A lysine set between two leucines on a helix stands out at this site on large ribosomal subunit protein eL24 from Methanopyrus kandleri. The binder is an antibody Fv. All structures and outcomes here are computed, and none has been confirmed by experiment.

Target sequence: MPDVRRCDFCGRIIEPGTGKMFVKNDGTILWFCSSKCERNMLKLGRDPKKVRWTEKHREFMAEQRGEL

Starting design: VH: QVQLVESGGGVVRPGRSLRLSCAASGFTFSSYDMNWVRQAPGKGLEWVAYIAYSGDLKYYRDSVKGRFTISRDDSKNTLYLQMNSLRTEDTAVYYCARETYLLFGTGFRVFMIDVWGLGTTVTVSS VL: DIVMTQSPLSLSVTPGEPASISCRSSQSLVSGYGKNLLDWYLQKPGHSPQLLIYLVSNRVSGVPDRFSGSGSGTEYTLKISRVEAEDVGVYYCMQNWHFQSTFGQGTKLEIK

Computed backbone of the complex, before any changes:
Amino acid sequence: MPDVRRCDFCGRIIEPGTGKMFVKNDGTILWFCSSKCERNMLKLGRDPKKVRWTEKHREFMAEQRGEL
Amino acid sequence: QVQLVESGGGVVRPGRSLRLSCAASGFTFSSYDMNWVRQAPGKGLEWVAYIAYSGDLKYYRDSVKGRFTISRDDSKNTLYLQMNSLRTEDTAVYYCARETYLLFGTGFRVFMIDVWGLGTTVTVSS
Amino acid sequence: DIVMTQSPLSLSVTPGEPASISCRSSQSLVSGYGKNLLDWYLQKPGHSPQLLIYLVSNRVSGVPDRFSGSGSGTEYTLKISRVEAEDVGVYYCMQNWHFQSTFGQGTKLEIK
Repeated sequence: MPDVRRCDFCGRIIEPGTGKMFVKNDGTILWFCSSKCERNMLKLGRDPKKVRWTEKHREFMAEQRGEL
Repeated sequence: QVQLVESGGGVVRPGRSLRLSCAASGFTFSSYDMNWVRQAPGKGLEWVAYIAYSGDLKYYRDSVKGRFTISRDDSKNTLYLQMNSLRTEDTAVYYCARETYLLFGTGFRVFMIDVWGLGTTVTVSS
Repeated sequence: DIVMTQSPLSLSVTPGEPASISCRSSQSLVSGYGKNLLDWYLQKPGHSPQLLIYLVSNRVSGVPDRFSGSGSGTEYTLKISRVEAEDVGVYYCMQNWHFQSTFGQGTKLEIK
């Protein structure tokens, strides 16, 4: 498996030894690069693909246009 | 016992500065988001500022942005509000307030302001 | 900014009678999880505010069941089925949807 950890909300790379971990009730582990991403996902329930400033949105839009 | 105690309020002229402190005890301060909320004499509650538990996220109401700075020192269990360029409309009781969460369903958090301090009074007058 | 509008701003009630407080938001408070991010606070005379109800309808431990909350989207209501003398104070709704939280103007409850 790749050793690079990415933010589960925005998709940015998380520097090793940094980041914020959240364990869901089913044991799934989520990683966040910042409190902004954590709050967007855990409080607001936002879909990263619909949030324009995330890498996941950029990747999603690129796929829709056939650029990936 | 969970407790928040504000200090640093006082009477100052417009344009001056004050620094409010909020001493936290009875809980792991570094794990909680924190807020400042104020109440002008005879008026309602007004949210002022927010800081995340890690300190990497801060928000301010528009009327204080650029003048007020929220900060925290987890080694001292203390929340701060630096208030510069004070105006008469900043006159209020300032409350320190803890924001906590409950797990609700799978992966969902419910956030709420659950603990309030006693308040410290700031009066800005000529 | 999300504007929270309470109605009425003042309420005088005979003990034992019901009371109802409305709160309207300038936009929907519904999260991506389908929850309405609206809380109620009570500030008793001479005291700091205290959390009364969270997520529209969930009473904090120790809050009597005569308090109930309802609503969704942009319209919310706090009801007290039988007002008692200890219920006097100012009631605030607060949205917690936006990072910049906002309170309603407050509703002062008095006993006739």

Binder residues carry H: for the heavy chain or L: for the light chain, and target residues have no prefix. Numbering is sequential along each chain and follows no antibody scheme.

## Trial 1: Three loops at once

H:Asp33Glu in CDR-H1, H:Arg109Leu in CDR-H3 and L:Val60Ala in CDR-L2 go into the starting design, which has no reliable placement on the target to read contacts from. Carrying these swaps, the binder is predicted to interact more weakly than the start. Its placement stays uncertain, so contacts cannot explain the result.

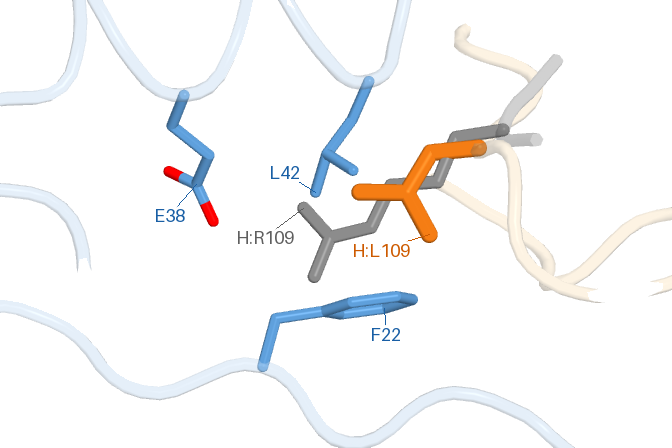
H:Arg109Leu is shown near Phe22, Glu38 and Leu42, with the old side chain gray, the new one orange and target residues blue. Dashes in these pictures mark polar contacts in a single prediction; some don't hold up in repeat predictions, and the text doesn't count them.

## Trial 2: A hydroxyl in CDR-H3

H:Phe111Tyr, also made in the starting design, adds a hydroxyl to a ring whose contacts are unknown. With this swap, the target is expected to find the binder a tighter partner, and it becomes the best design so far. The complex now takes a definite shape, with H:Tyr111 against Arg39 and Lys43 on the helix. A more polar ring may suit these charged neighbours, though no hydrogen bond from the hydroxyl is seen.

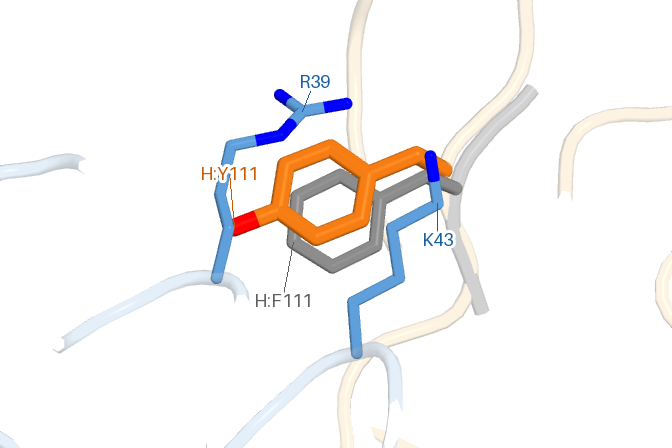
H:Phe111Tyr is shown with Arg39 and Lys43.

## Trial 3: Branched side chains in CDR-L1

L:Ser31Val and L:Gly32Ile replace a serine that rests against Leu44 and a glycine whose backbone hydrogen-bonds to that of Leu44. What the pair produces is far weaker predicted binding than the best design so far. The binder no longer settles reliably on the target. Branched side chains may crowd the backbone pairing, but neither swap can be blamed alone.

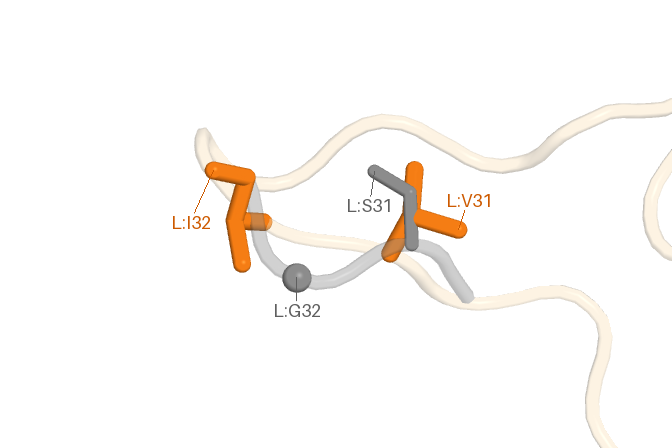
L:Ser31Val and L:Gly32Ile are shown with the old binder laid onto the new pose, and no target residue is close enough to draw.

## Trial 4: Glycine in CDR-H3

H:Arg109Gly replaces an arginine that forms a salt bridge with Glu38, lies against Glu38 and Leu42, and pairs backbones with Leu42. Carrying glycine, the binder forms a far weaker modelled interaction. Its position becomes uncertain, probably because glycine supplies neither charge nor packing and may loosen the loop.

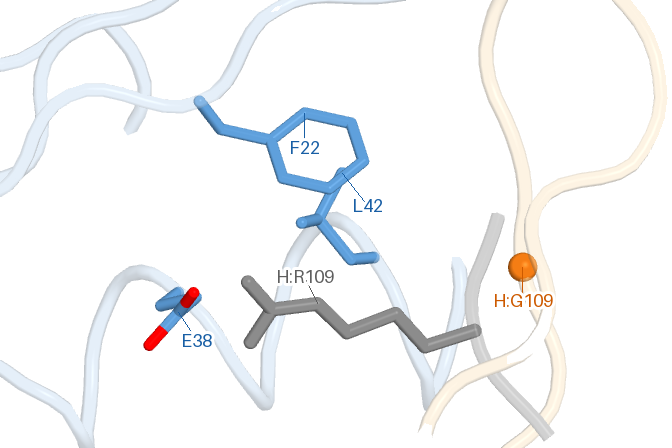
H:Arg109Gly is shown with Phe22, Glu38 and Leu42.

## Trial 5: Both CDR3 loops

H:Thr106Pro, H:Gly107Ile and L:Phe99Asp come together. Beforehand, H:Thr106 grazes Lys24, H:Gly107 grazes Phe22 and Leu42, and L:Phe99 sits against Arg39 and Leu44. The target is predicted to find this binder a tighter partner, and all three swaps are kept.

H:Ile107 nestles against Leu30, Met41 and Leu42, while H:Pro106 only brushes Phe22, Lys24 and Asn25. L:Asp99 makes no lasting contact, and H:Arg109 loses its packing against Glu38. Filling the hydrophobic patch plausibly outweighs these losses, although the isoleucine is not tested alone.

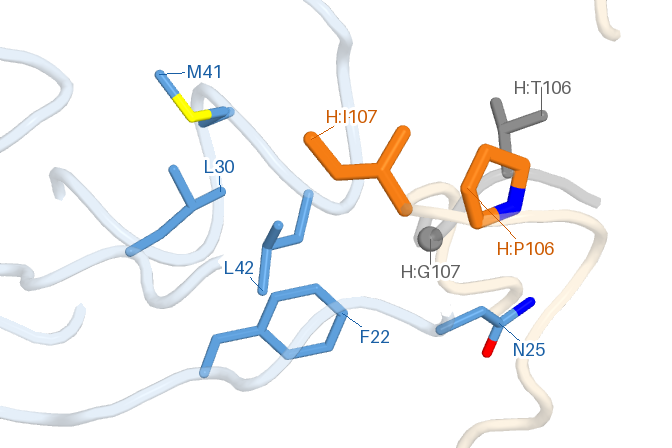
H:Gly107Ile and H:Thr106Pro are shown with Phe22, Asn25, Leu30, Met41 and Leu42.

## Trial 6: An aspartate in each chain

H:Tyr53Asp in CDR-H2 is paired with L:His98Asp in CDR-L3. The tyrosine leans on Lys20 and hydrogen-bonds to it and Glu38, while the histidine has no lasting target contact. What the pair produces is tighter computed binding, and both swaps are carried forward.

H:Asp53 forms a salt bridge with Lys20, on a target strand, and L:Asp98 stays unengaged. The bridge seems to repay both the nearby like charge of Glu38 and a lost hydrogen bond from H:Ser54 to Lys20.

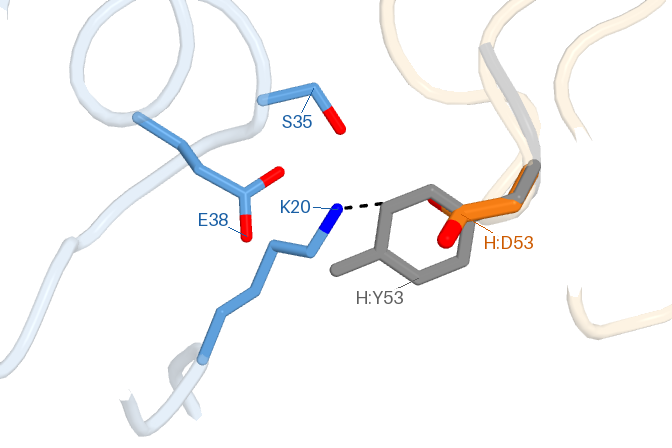
H:Tyr53Asp is shown with Lys20, Ser35 and Glu38.

## Trial 7: Isoleucine in CDR-H2

H:Asp53Ile replaces the aspartate that bridges to Lys20 and sits near Glu38. Carrying it, the binder is predicted to interact far more weakly than the best design so far. Isoleucine merely skims Lys20 and Ser35, and H:Ser54 loses its hydrogen bond to Ser35. This spot appears to need a polar partner for the lysine.

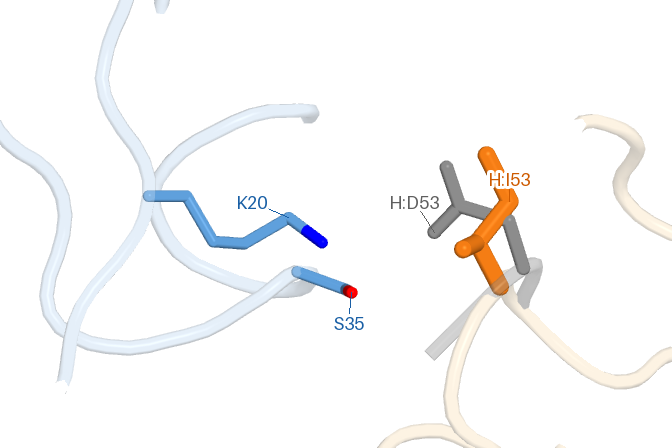
H:Asp53Ile is shown with Lys20 and Ser35.

## Trial 8: Tryptophan in CDR-L3

L:Asn96Trp replaces an asparagine that hydrogen-bonds to Lys43 through both backbone and side chain. With this swap, the target is expected to find the binder a much looser partner. Tryptophan keeps the backbone bond and lies against Lys43, and L:Trp97 gains packing on Leu44, but the side-chain bond is gone. Extra nonpolar contact apparently cannot replace it.

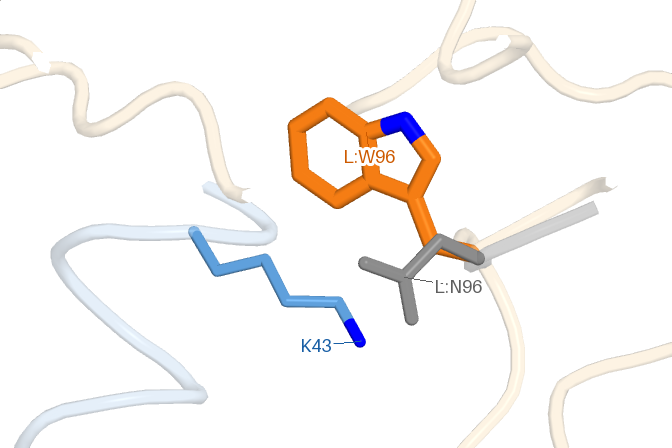
L:Asn96Trp is shown with Lys43.

## Trial 9: CDR-H2 and CDR-H3 together

H:Ser54Val, H:Leu57Asn and H:Phe108Tyr are combined. The serine hydrogen-bonds to Ser35, the leucine covers Ser35 and Lys36, and the phenylalanine brushes Leu42 and Lys43. What the set produces is weaker predicted binding.

H:Val54 only grazes Lys20 and Ser35, H:Asn57 retains Lys36, and H:Tyr108 skims Leu42. L:Tyr33 gains packing against Met41 and Lys43, but H:Leu103 loses it at Phe22 and H:Ile107 at Met41. A poorer hold on Ser35 may contribute, though the swaps cannot be separated.

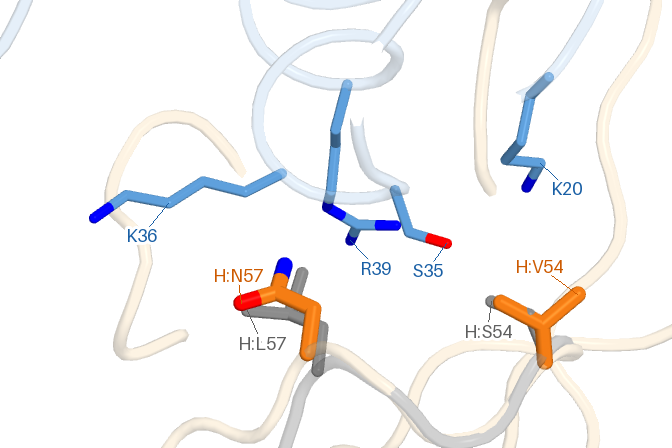
H:Leu57Asn and H:Ser54Val are shown with Lys20, Ser35, Lys36 and Arg39.

## Trial 10: Shape and charge in CDR-H3

H:Leu103Ile and H:Arg109Gln replace a leucine resting on Phe22 and the arginine that engages Glu38 and Leu42. Carrying both, the binder forms a far weaker modelled interaction. Glutamine preserves the backbone bond and packing with Leu42 but loses the salt bridge, and isoleucine hardly reaches Phe22. A need for positive charge would fit every replacement of H:Arg109, although the lost Phe22 packing may also matter.

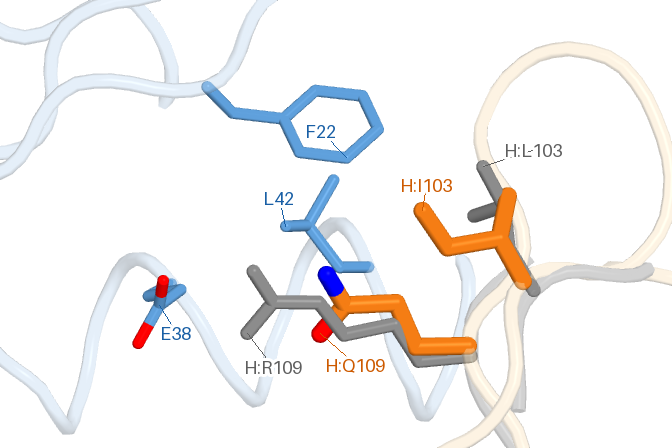
H:Arg109Gln and H:Leu103Ile are shown with Phe22, Glu38 and Leu42.

## Trial 11: The CDR-L1 ring

L:Tyr33Phe takes the hydroxyl from a tyrosine that hydrogen-bonds to the Met41 backbone and lies against Leu44 and Gly45. The target is predicted to find this an essentially unchanged partner, so tyrosine stays. Phenylalanine spreads across Leu42, Lys43, Leu44 and Gly45, while H:Ile107 shifts from Leu30 and Met41 to Phe22 and Lys24. Broader packing may offset the missing bond.

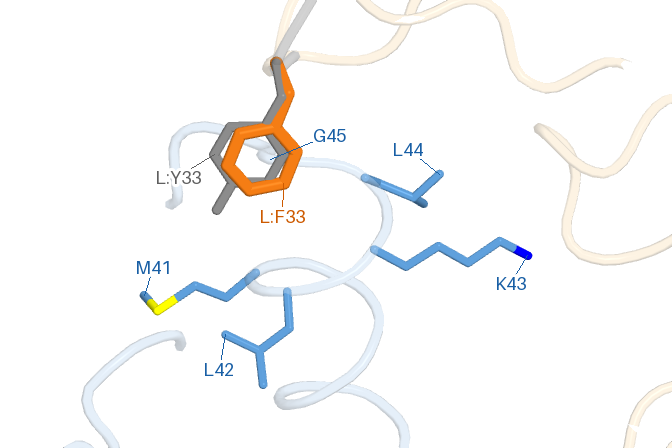
L:Tyr33Phe is shown with Met41, Leu42, Lys43, Leu44 and Gly45.

## Trial 12: Tyrosine in CDR-H2

H:Asp53Tyr exchanges the salt-bridge partner of Lys20 for the original tyrosine, leaving L:Asp98 in place. What it produces is weaker computed binding. Tyrosine again hydrogen-bonds to Lys20 and Glu38, and H:Ser54 regains its bond to Lys20. This isolates the benefit of H:Asp53 and suggests that a salt bridge serves Lys20 best, neutral hydrogen bonds less well, and a nonpolar side chain least.

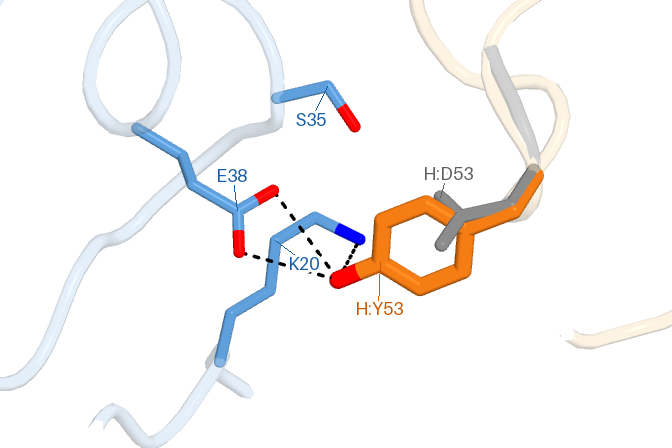
H:Asp53Tyr is shown with Lys20, Ser35 and Glu38.

## Trial 13: An amide in CDR-L1

L:Ser31Asn replaces the serine resting against Leu44. Carrying it, the binder is predicted to interact more strongly than the best design so far, and the swap is kept.

Asparagine retains the Leu44 contact and adds a hydrogen bond to the Lys43 backbone. H:Phe108 closes onto Lys43, while H:Ile107 loses packing at Leu30 and L:Tyr33 at Leu44. The longer polar side chain probably helps by reaching a backbone group that serine misses.

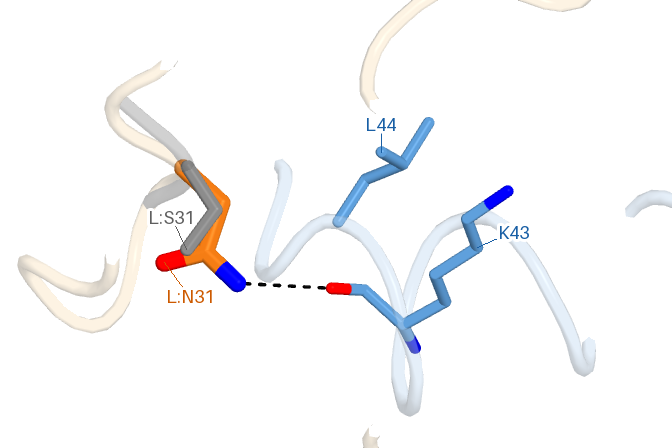
L:Ser31Asn is shown with Lys43 and Leu44.

## Trial 14: Glutamate in CDR-H3

H:Pro106Glu replaces the proline that brushes Phe22, Lys24 and Asn25. The target is expected to find this binder about as tight a partner as before, so proline stays. Glutamate lies near the like-charged Asp26, and H:Ile107 regains Leu30. These effects may cancel, or this lightly engaged position may matter little.

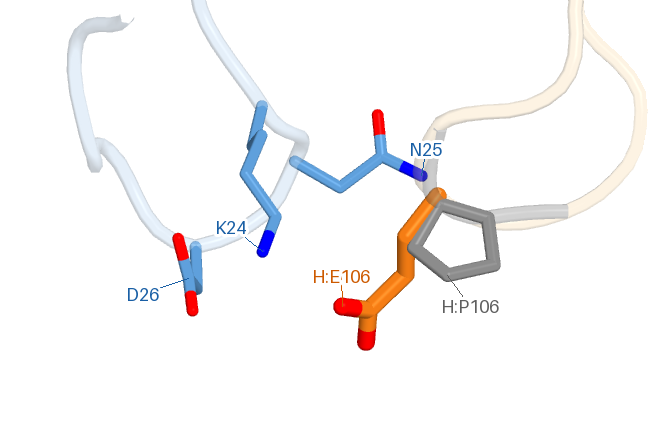
H:Pro106Glu is shown with Lys24, Asn25 and Asp26.

## The best design overall

The design from trial 13 ranks highest, with a confidently modelled interface and far stronger predicted binding than the start. It carries H:Tyr53Asp, H:Thr106Pro, H:Gly107Ile, H:Phe111Tyr, L:Ser31Asn, L:His98Asp and L:Phe99Asp.

Final design: VH: QVQLVESGGGVVRPGRSLRLSCAASGFTFSSYDMNWVRQAPGKGLEWVAYIADSGDLKYYRDSVKGRFTISRDDSKNTLYLQMNSLRTEDTAVYYCARETYLLFGPIFRVYMIDVWGLGTTVTVSS VL: DIVMTQSPLSLSVTPGEPASISCRSSQSLVNGYGKNLLDWYLQKPGHSPQLLIYLVSNRVSGVPDRFSGSGSGTEYTLKISRVEAEDVGVYYCMQNWDDQSTFGQGTKLEIK

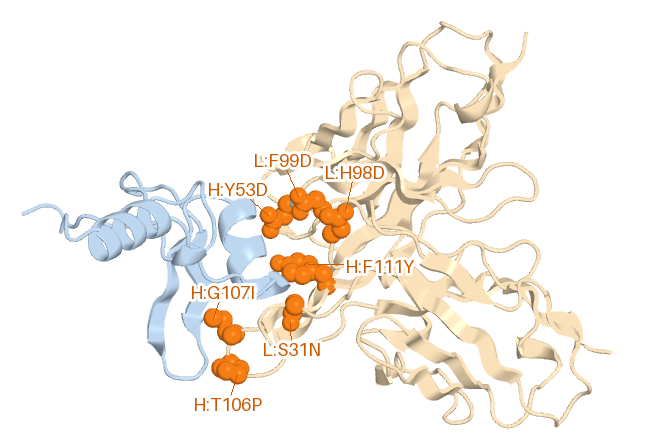
The whole final complex is shown with the target pale blue, the binder pale orange and side chains that differ from the start as orange spheres.

## What this target wants

The predictions favor opposite charges facing the target's charged residues: H:Asp53 for Lys20 and H:Arg109 for Glu38. H:Asp33 and H:Glu99 likewise bridge to Arg39, though neither is tested alone. Around Lys43 they favor amides that hydrogen-bond, at L:Asn31 and L:Asn96, with the ring of H:Tyr111 alongside.

The favored design also covers Phe22, Met41 and Leu42 with the aliphatic H:Leu103 and H:Ile107, and gives Ser35 polar partners in H:Ser54 and H:Asp56. The backbones of H:Arg109 and L:Gly32 pair with those of Leu42 and Leu44, respectively. There is some latitude at H:Pro106 and in the hydroxyl of L:Tyr33.

The predictions disfavor trading the polar partners of Lys20 or Lys43 for hydrophobic bulk, stripping away the H:Arg109 side chain, and placing branched residues together at L:31 and L:32.